Reshaping an antibody against an HMA domain

The starting design was an antibody Fv, a paired VH and VL, modelled against an HMA domain-containing protein from Gilvibacter sp. SZ-19.

Target: MASSTAVNAQTSEQELTYVKVEVKGLACPFCAYGLEKKLKETDGVKNIKINVEEGIAYLTVLKSKKPAKKMLEKIVTDAGFTPSSIVFSENPFEMKDEN

Starting design: VH: QVQLTESGPGLVAPSQSLSITCTVSGFSLDIADVHWVRQPPGKGLEWLVVIYANDDTAYNSALKSRLSISKDNSKSQVFLKMNSLQTDDTAMYYCARQGDVFYWGQGTTLTVSS VL: DIELTQSPATLSVTPGDSVSLSCRASQSVKNYFHWYQQKSHESPRLLIKYASELESGIPSRFSGSGSGTDFTLSINSVETEDFGMYFCQQLLGEKTTFGGGTKLEIK

Here is the predicted structure of the unmutated complex.
């Protein structure tokens, strides 16, 4: 009972989920710094990549600490931008190469 | 509420230097980009410089040799300095926060005259 | 650098007229394009963002259209408070530029 419960809880906390955050106003690489910083400070976020040409921030998050859509929207607006769409997925998103 | 307020000397003699301050509230300078833009009387807007959240900067190429920008995050202040002022530097000077659009201050007038 | 050319330079109208202001970019700015109103001795006031999105608090008589290089600001039934300067701005990339402005004045 206890060991089975502990293993299930531990496995669930290690699982990842993926978020695609489309953002209006990401017009240059330097402009993305503040948004990236606020996203990195968010509990449960393990990795962030921002593609400025697409206007998309790709997040890898712990499934047990998945940020709410409204929380992500507030983070984007606090950074000075406008959220356009937010999509969650169990699988990583395909993103374009950046040099 | 996002607010930006410019303050400066008002009147400066030719050949002297300009120093103006943008004091911000409602956001942090460690996550925001701030620009300076000027407007001579009766004329259009001229972009001068930006300081990014990460302290990188970009300058108007024609004015770069005379401009410098800095900030103090703890005081919520951005500073514009311009050397070798001439009468055609007379203008309204605005600071603006960049997000998806500009959020403007009220502006401060600089007159360069003897 | 991306040049923005506004036309006409001056537009003289009677209150109640409907008008259109043009701004053209020297290369595509996609929809990273904004319209401002500026009255004497005031800072620019955002009217339209992303070419066509009306800013909160702006009267619905203002509208914007276009994308890429050709943009239009329209004012249906001009009111006396609408007289002043109108500027376009592109905010694509590291450097921003502004149009030279259109003065909207009473006929």
């Amino acid at each position: 009972m206890a060991s089975s419960t502990a293993v299930n809880a531990q496995t669930s906390e290690q699982e990842l989920t993926y978020v695609k955050v489309e953002v209006k106003g990401l017009a240059c690489p330097f402009c993305a710094y503040g948004l990236e910083k606020k996203l990195k400070e968010t509990d449960g976020v393990k990795n962030i990549k921002i593609n400025v040409e697409e206007g998309i921030a790709y997040l890898t998050v712990l499934k047990s600490k998945k940020p709410a859509k409204k929380m992500l929207e507030k983070i984007v607006t606090d950074a000075g931008f406008t959220p356009s769409s937010i999509v969650f997925s169990e699988n990583p998103f395909e993103m374009k190469d950046e040099n | 509420q996002v607010q930006l307020t410019e303050s400066g000397p008002g009147l400066v003699a030719p050949s002297q230097s300009l120093s103006i301050t943008c004091t911000v509230s409602g956001f942090s300078l460690d996550i925001a980009d701030v620009h300076w833009v000027r407007q001579p009387p009766g004329k259009g807007l001229e972009w001068l410089v930006v300081i990014y959240a990460n302290d990188d900067t970009a300058y108007n190429s024609a004015l770069k040799s005379r401009l410098s920008i800095s900030k103090d995050n703890s005081k919520s202040q951005v500073f514009l300095k311009m050397n070798s002022l001439q009468t055609d530097d007379t203008a309204m000077y605005y600071c603006a926060r960049q997000g998806d659009v500009f959020y403007w201050g009220q502006g401060t007038t600089l007159t360069v005259s003897s | 650098d991306i040049e923005l050319t506004q036309s006409p330079a001056t537009l003289s109208v009677t209150p109640g007229d409907s008008v259109s202001l043009s701004c053209r970019a020297s290369q595509s700015v996609k929809n990273y394009f904004h319209w401002y109103q500026q009255k004497s001795h005031e800072s620019p006031r955002l009217l339209i963002k992303y070419a066509s999105e009306l800013e909160s608090g702006i009267p619905s008589r203002f509208s914007g259209s276009g994308s890429g290089t050709d943009f239009t600001l329209s004012i249906n039934s001009v009111e006396t408070e609408d007289f002043g300067m109108y500027f376009c701005q592109q905010l694509l990339g590291e450097k921003t530029t502004f149009g030279g402005g259109t003065k909207l004045e009473i006929k």

Numbering runs sequentially along each chain, and binder residues carry a VH or VL label. The first two VH binding loops, CDR-H1 and CDR-H2, lay along the target's helical stretch from F30 to K38, while CDR-H3 met target D78 through T82. VL covered mainly target K24 through C28. All structures and binding outcomes here came from computation, not experiment.

The first trial combined VH I31->F, VH R97->K and VL E94->D, and was predicted to diminish binding sharply. VH I31 had rested against target G34, K37 and K38, VH R97 had hydrogen-bonded to the backbone of target D78 and A79, and VL E94 had met target C28 and F30. The variant could not be placed reliably, and no single swap could be blamed.

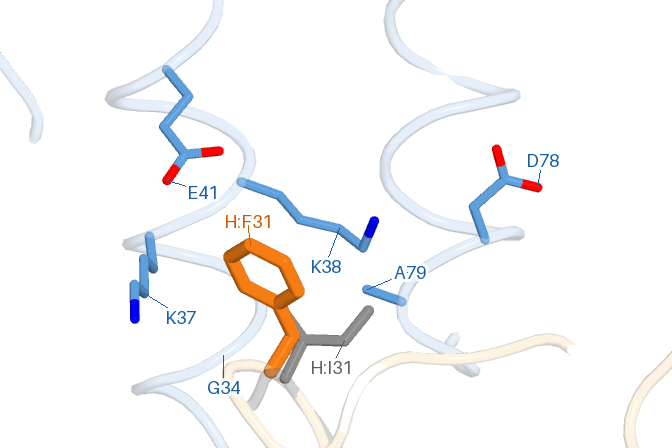
VH I31->F near target G34, K37 and K38, with the old side chain gray, the new one orange and target residues blue. Each close-up shows one of several predicted models, with close polar atoms joined by dashes; the text counts only contacts that most of the models share.

VH Q98->L, in CDR-H3, was also predicted to diminish binding greatly. The glutamine had only grazed target C31, yet leucine left no trustworthy pose. The site may disfavor a branched, nonpolar side chain.

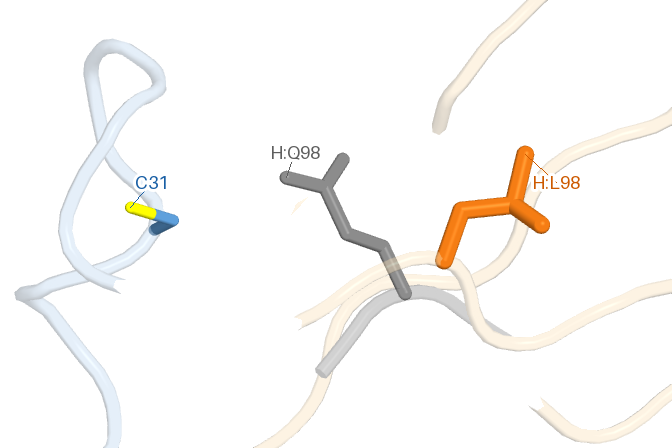
VH Q98->L beside target C31.

In CDR-L1, VL Y32->N was predicted to diminish binding. Tyrosine had lain against target G25 and A27, whereas asparagine made no lasting contact. A broad ring probably covered these small loop residues better than a short amide could.

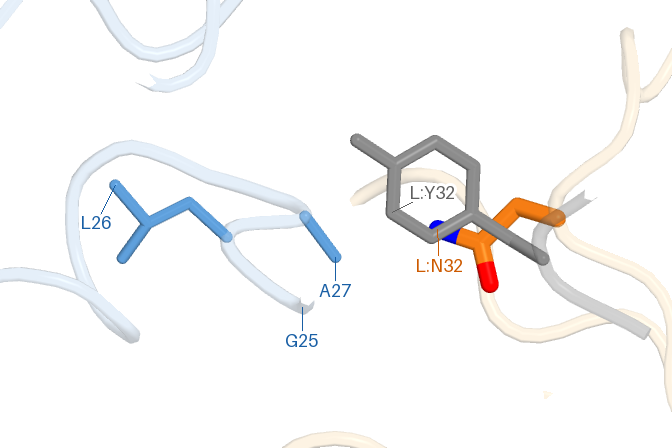
VL Y32->N with target G25, L26 and A27.

VH D56->R, in CDR-H2, was predicted to boost binding and replaced the starting design as the current lead. Both side chains leaned on target F30, so the contacts did not explain the gain. Arginine's long chain and positive tip may suit an aromatic neighbor better than a carboxylate does.

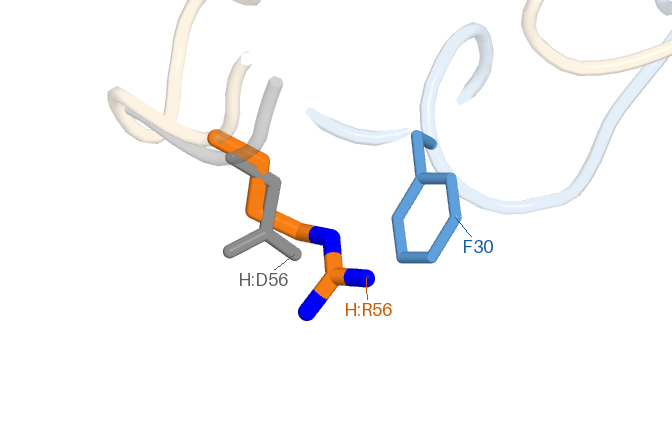
VH D56->R beside target F30.

VH A32->N, in CDR-H1, was predicted to boost binding further, and it was kept. Alanine had made no stable contact, but asparagine hydrogen-bonded to the backbone of target D78. Nearby, VH I31 traded target K37 and K38 for D78, and VH D30 lost its packing against target K37 while keeping their salt bridge. The new contacts apparently outweighed the losses.

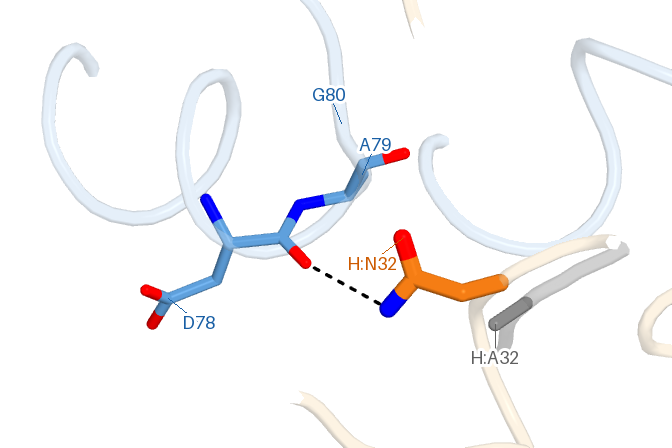
VH A32->N with target D78, A79 and G80.

In the same loop, VH D30->W left predicted binding essentially unchanged and was dropped. The salt bridge to target K37 gave way to glancing contact with target Y33 and K37. VH I31 regained its packing against that lysine, perhaps compensating.

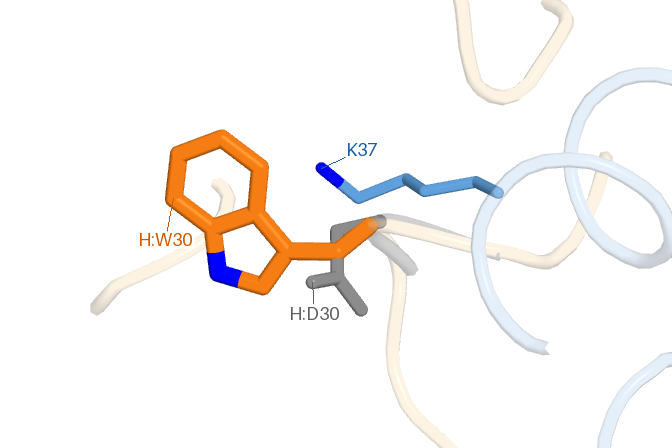
VH D30->W beside target K37.

Together, VH N54->D, VL Y32->N and VL E94->S were predicted to diminish binding. VH position 54 stayed against target Y33. In the current lead, VL Y32 covered target L26 and A27 and bonded to the L26 backbone, but asparagine only brushed A27. Serine in CDR-L3 gave up target F30 for a faint touch on C28, and VL Y50 lost its packing against target G25. The shortened VL side chains were plausible causes, though this trial could not separate them.

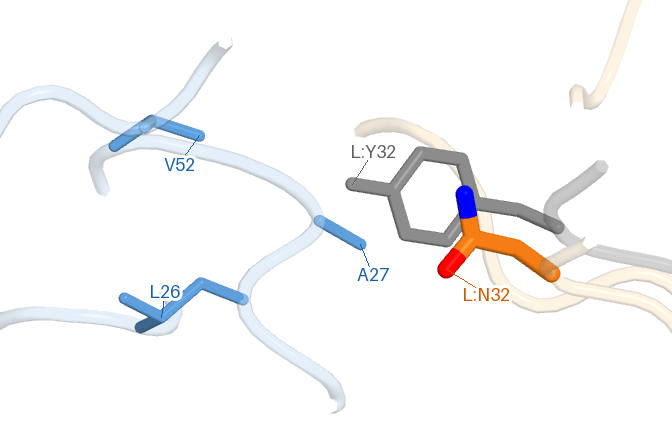
VL Y32->N with target L26, A27 and V52.

VH N32->K was predicted to diminish binding severely. Lysine kept the backbone bond to target D78 and added packing against target A79 and G80. However, VH R97 lost its own bond to target D78, and VH I31 shifted from that residue to target K37, K38 and A79. A longer, positive side chain may have disturbed the arginine, at a cost the extra contacts could not repay.

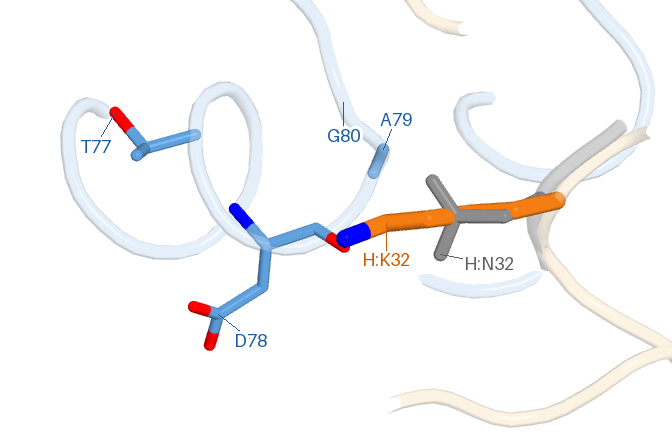
VH N32->K with target T77 through G80.

The trial of VH R56->L, VH D100->N and VL L92->M was predicted to diminish binding. Leucine still met target F30, and asparagine preserved the CDR-H3 hydrogen bonds to target G80 and T82. Methionine lost a marginal contact with target A27, and VH R97 again let go of target D78. That lost bond or the removed charges could have mattered.

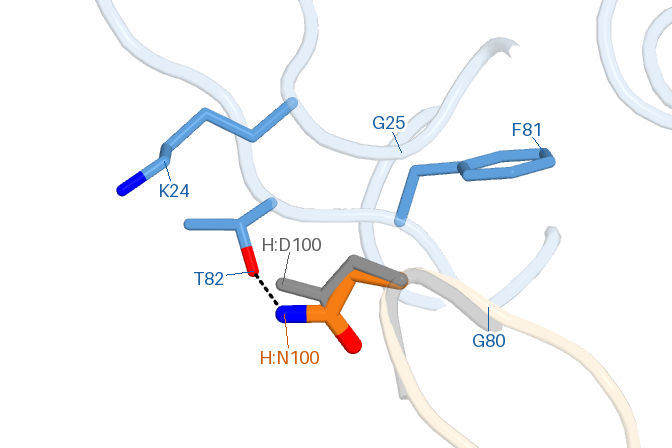
VH D100->N with target G80, F81 and T82.

Combining VH N54->M, VH G99->N and VH D100->L was predicted to diminish binding drastically. The original residues had, respectively, rested on target Y33, skimmed target G25, G80 and F81, and bonded to target G80 and T82. Leucine's side chain cannot form hydrogen bonds, but without a dependable pose the cause remained uncertain.

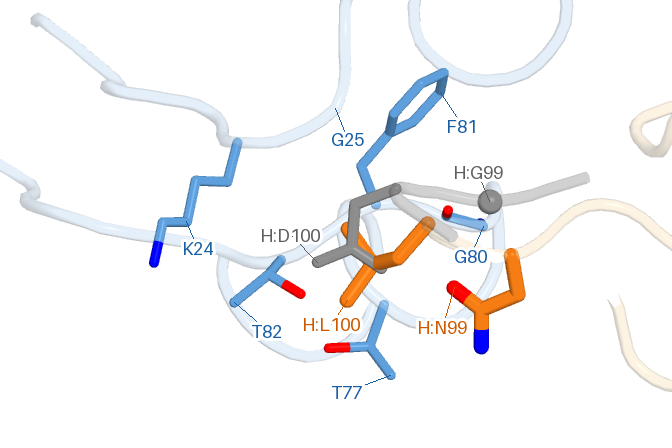
VH D100->L and VH G99->N near target G25, G80, F81 and T82.

On its own, VH G99->I was predicted to diminish binding steeply. Isoleucine pressed against target G80 where glycine had made only light contact, and VL Y50 lost its packing against target G25. CDR-H3 probably needed glycine's small size or backbone freedom here.

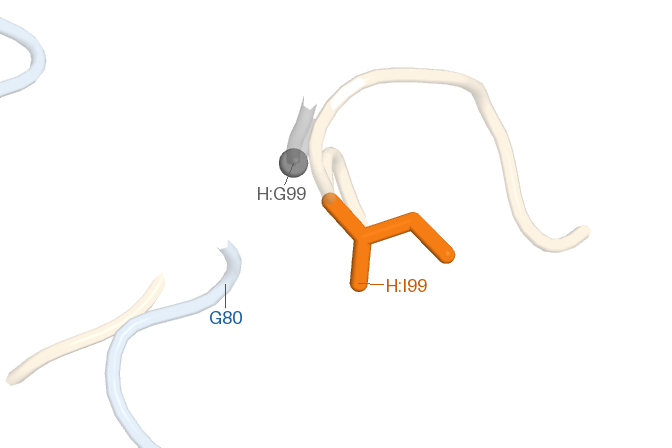
VH G99->I beside target G80.

With VH D30->N, VH D33->G and VH A53->F, predicted binding held about level, so none was kept. The salt bridge to target K37 became a backbone hydrogen bond, glycine lost faint contacts with target F30 and C31, and phenylalanine reached beyond target Y33 to G34 and K37. VH N32 gained a bond to the target A79 backbone, while VH I31 and VH R97 both released target D78. Gains and losses may have cancelled.

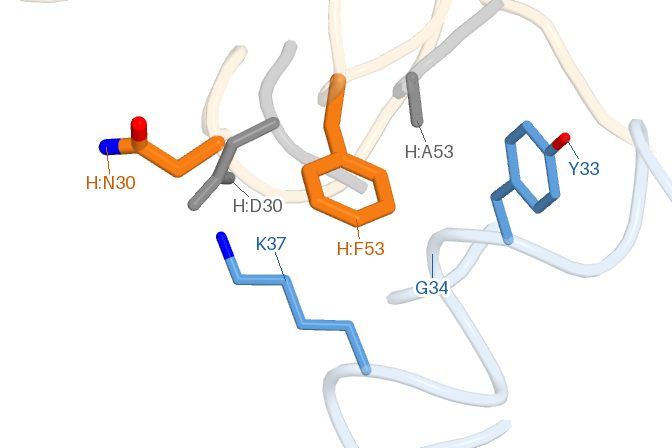
VH A53->F and VH D30->N with target Y33, G34 and K37.

VL K30->R, in CDR-L1, made little difference to predicted binding, and the current lead stood. A salt bridge with target E53 became a hydrogen bond to that residue's backbone, seemingly an even trade.

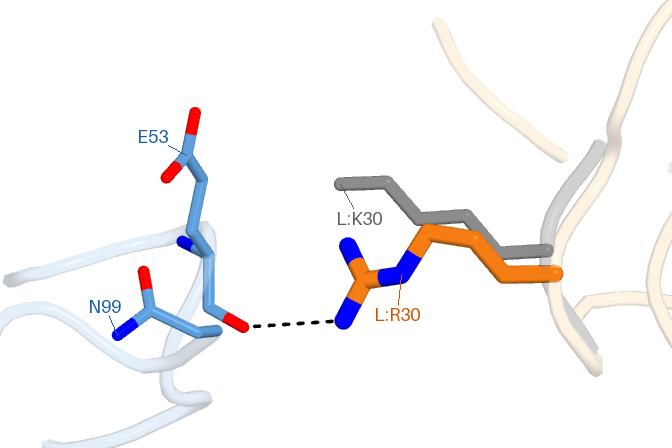
VL K30->R with target E53 and N99.

A trial joining VH Q98->R, VL K30->R and VL N31->K was predicted to boost binding, and all three entered the current lead. VH R98 settled against target C31, which glutamine had scarcely reached. VL R30 again bonded to the target E53 backbone, and VL position 31 made no consistent contact before or after. Since VL K30->R alone had been neutral, the longer polar side chain at VH 98 was a reasonable explanation, but VL K31 or a joint effect could not be excluded.

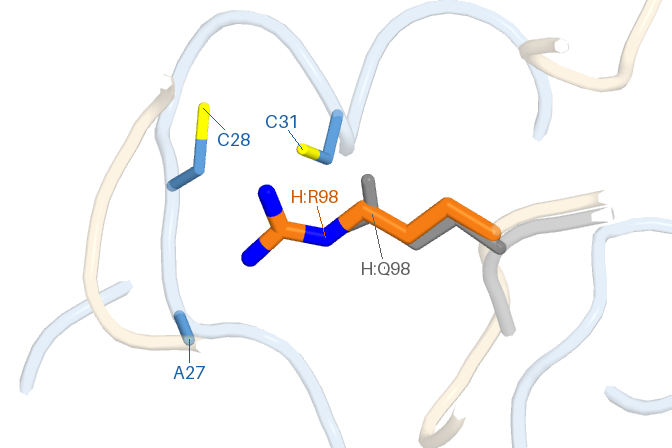
VH Q98->R with target A27, C28 and C31.

Back in CDR-H2, VH Y52->R was predicted to diminish binding. Arginine met target F30 as tyrosine had, but VH R56 lost its contact with that ring. The two arginines may have repelled each other or competed for the same surface.

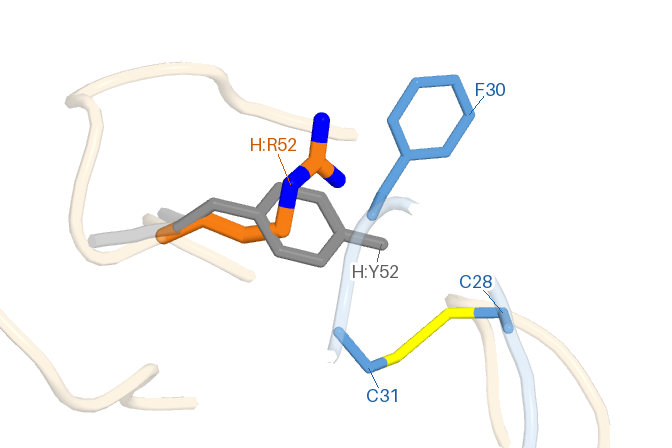
VH Y52->R with target C28, F30 and C31.

The CDR-L3 swap VL L92->H was predicted to diminish binding. Both side chains merely brushed target A27, but VL Y32 lost its bond to the target L26 backbone, suggesting an indirect cost.

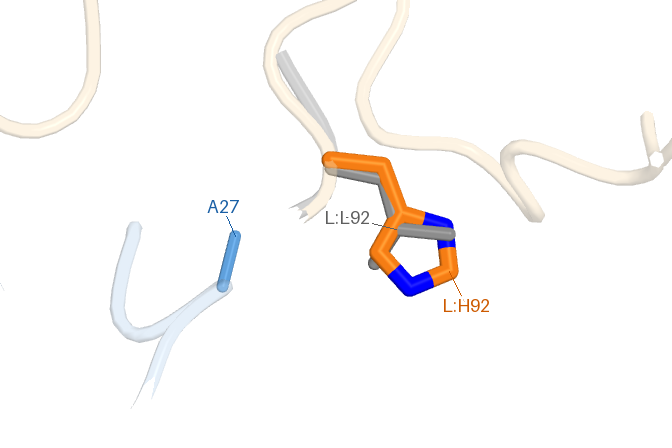
VL L92->H beside target A27.

The best design carried VH A32->N, VH D56->R, VH Q98->R, VL K30->R and VL N31->K. Together they were predicted to boost binding greatly over the start, with a confidently modelled interface.

Final design: VH: QVQLTESGPGLVAPSQSLSITCTVSGFSLDINDVHWVRQPPGKGLEWLVVIYANDRTAYNSALKSRLSISKDNSKSQVFLKMNSLQTDDTAMYYCARRGDVFYWGQGTTLTVSS VL: DIELTQSPATLSVTPGDSVSLSCRASQSVRKYFHWYQQKSHESPRLLIKYASELESGIPSRFSGSGSGTDFTLSINSVETEDFGMYFCQQLLGEKTTFGGGTKLEIK

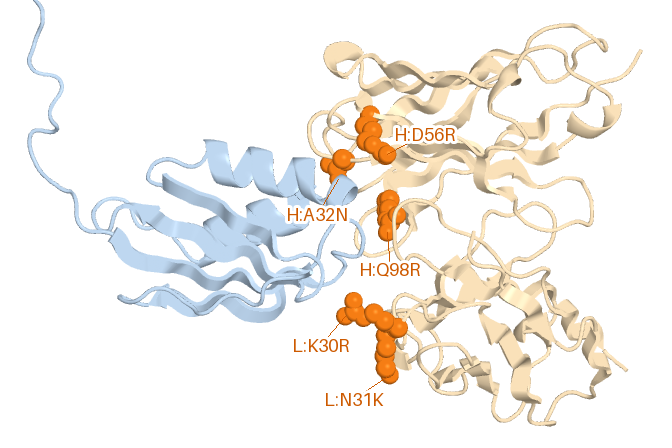
The final complex, with the target pale blue, the binder pale orange and side chains changed from the start as orange spheres.

For this target, the predictions favored hydrogen bonds to exposed backbone: VH N32 and VH R97 around target T77 and D78, VH D100 at target G80 (with another bond to T82), and VL Y50, VL Y32 and VL G93 along target G25 to A27. They also favored an aromatic ring at VL 32, tyrosine at VH 52 paired with arginine at VH 56 against target F30, and possibly a long polar side chain at VH 98 against target C31. The salt bridges to target K37 and E53 appeared replaceable.

The swaps to avoid, by the same predictions, were bulk at VH 99, leucine at VH 98, lysine at VH 32, arginine at VH 52, a short side chain at VL 32 and histidine at VL 92. Several of these kept or added contacts of their own while costing another residue its hold, so each swap was best judged by its effect on the whole interface.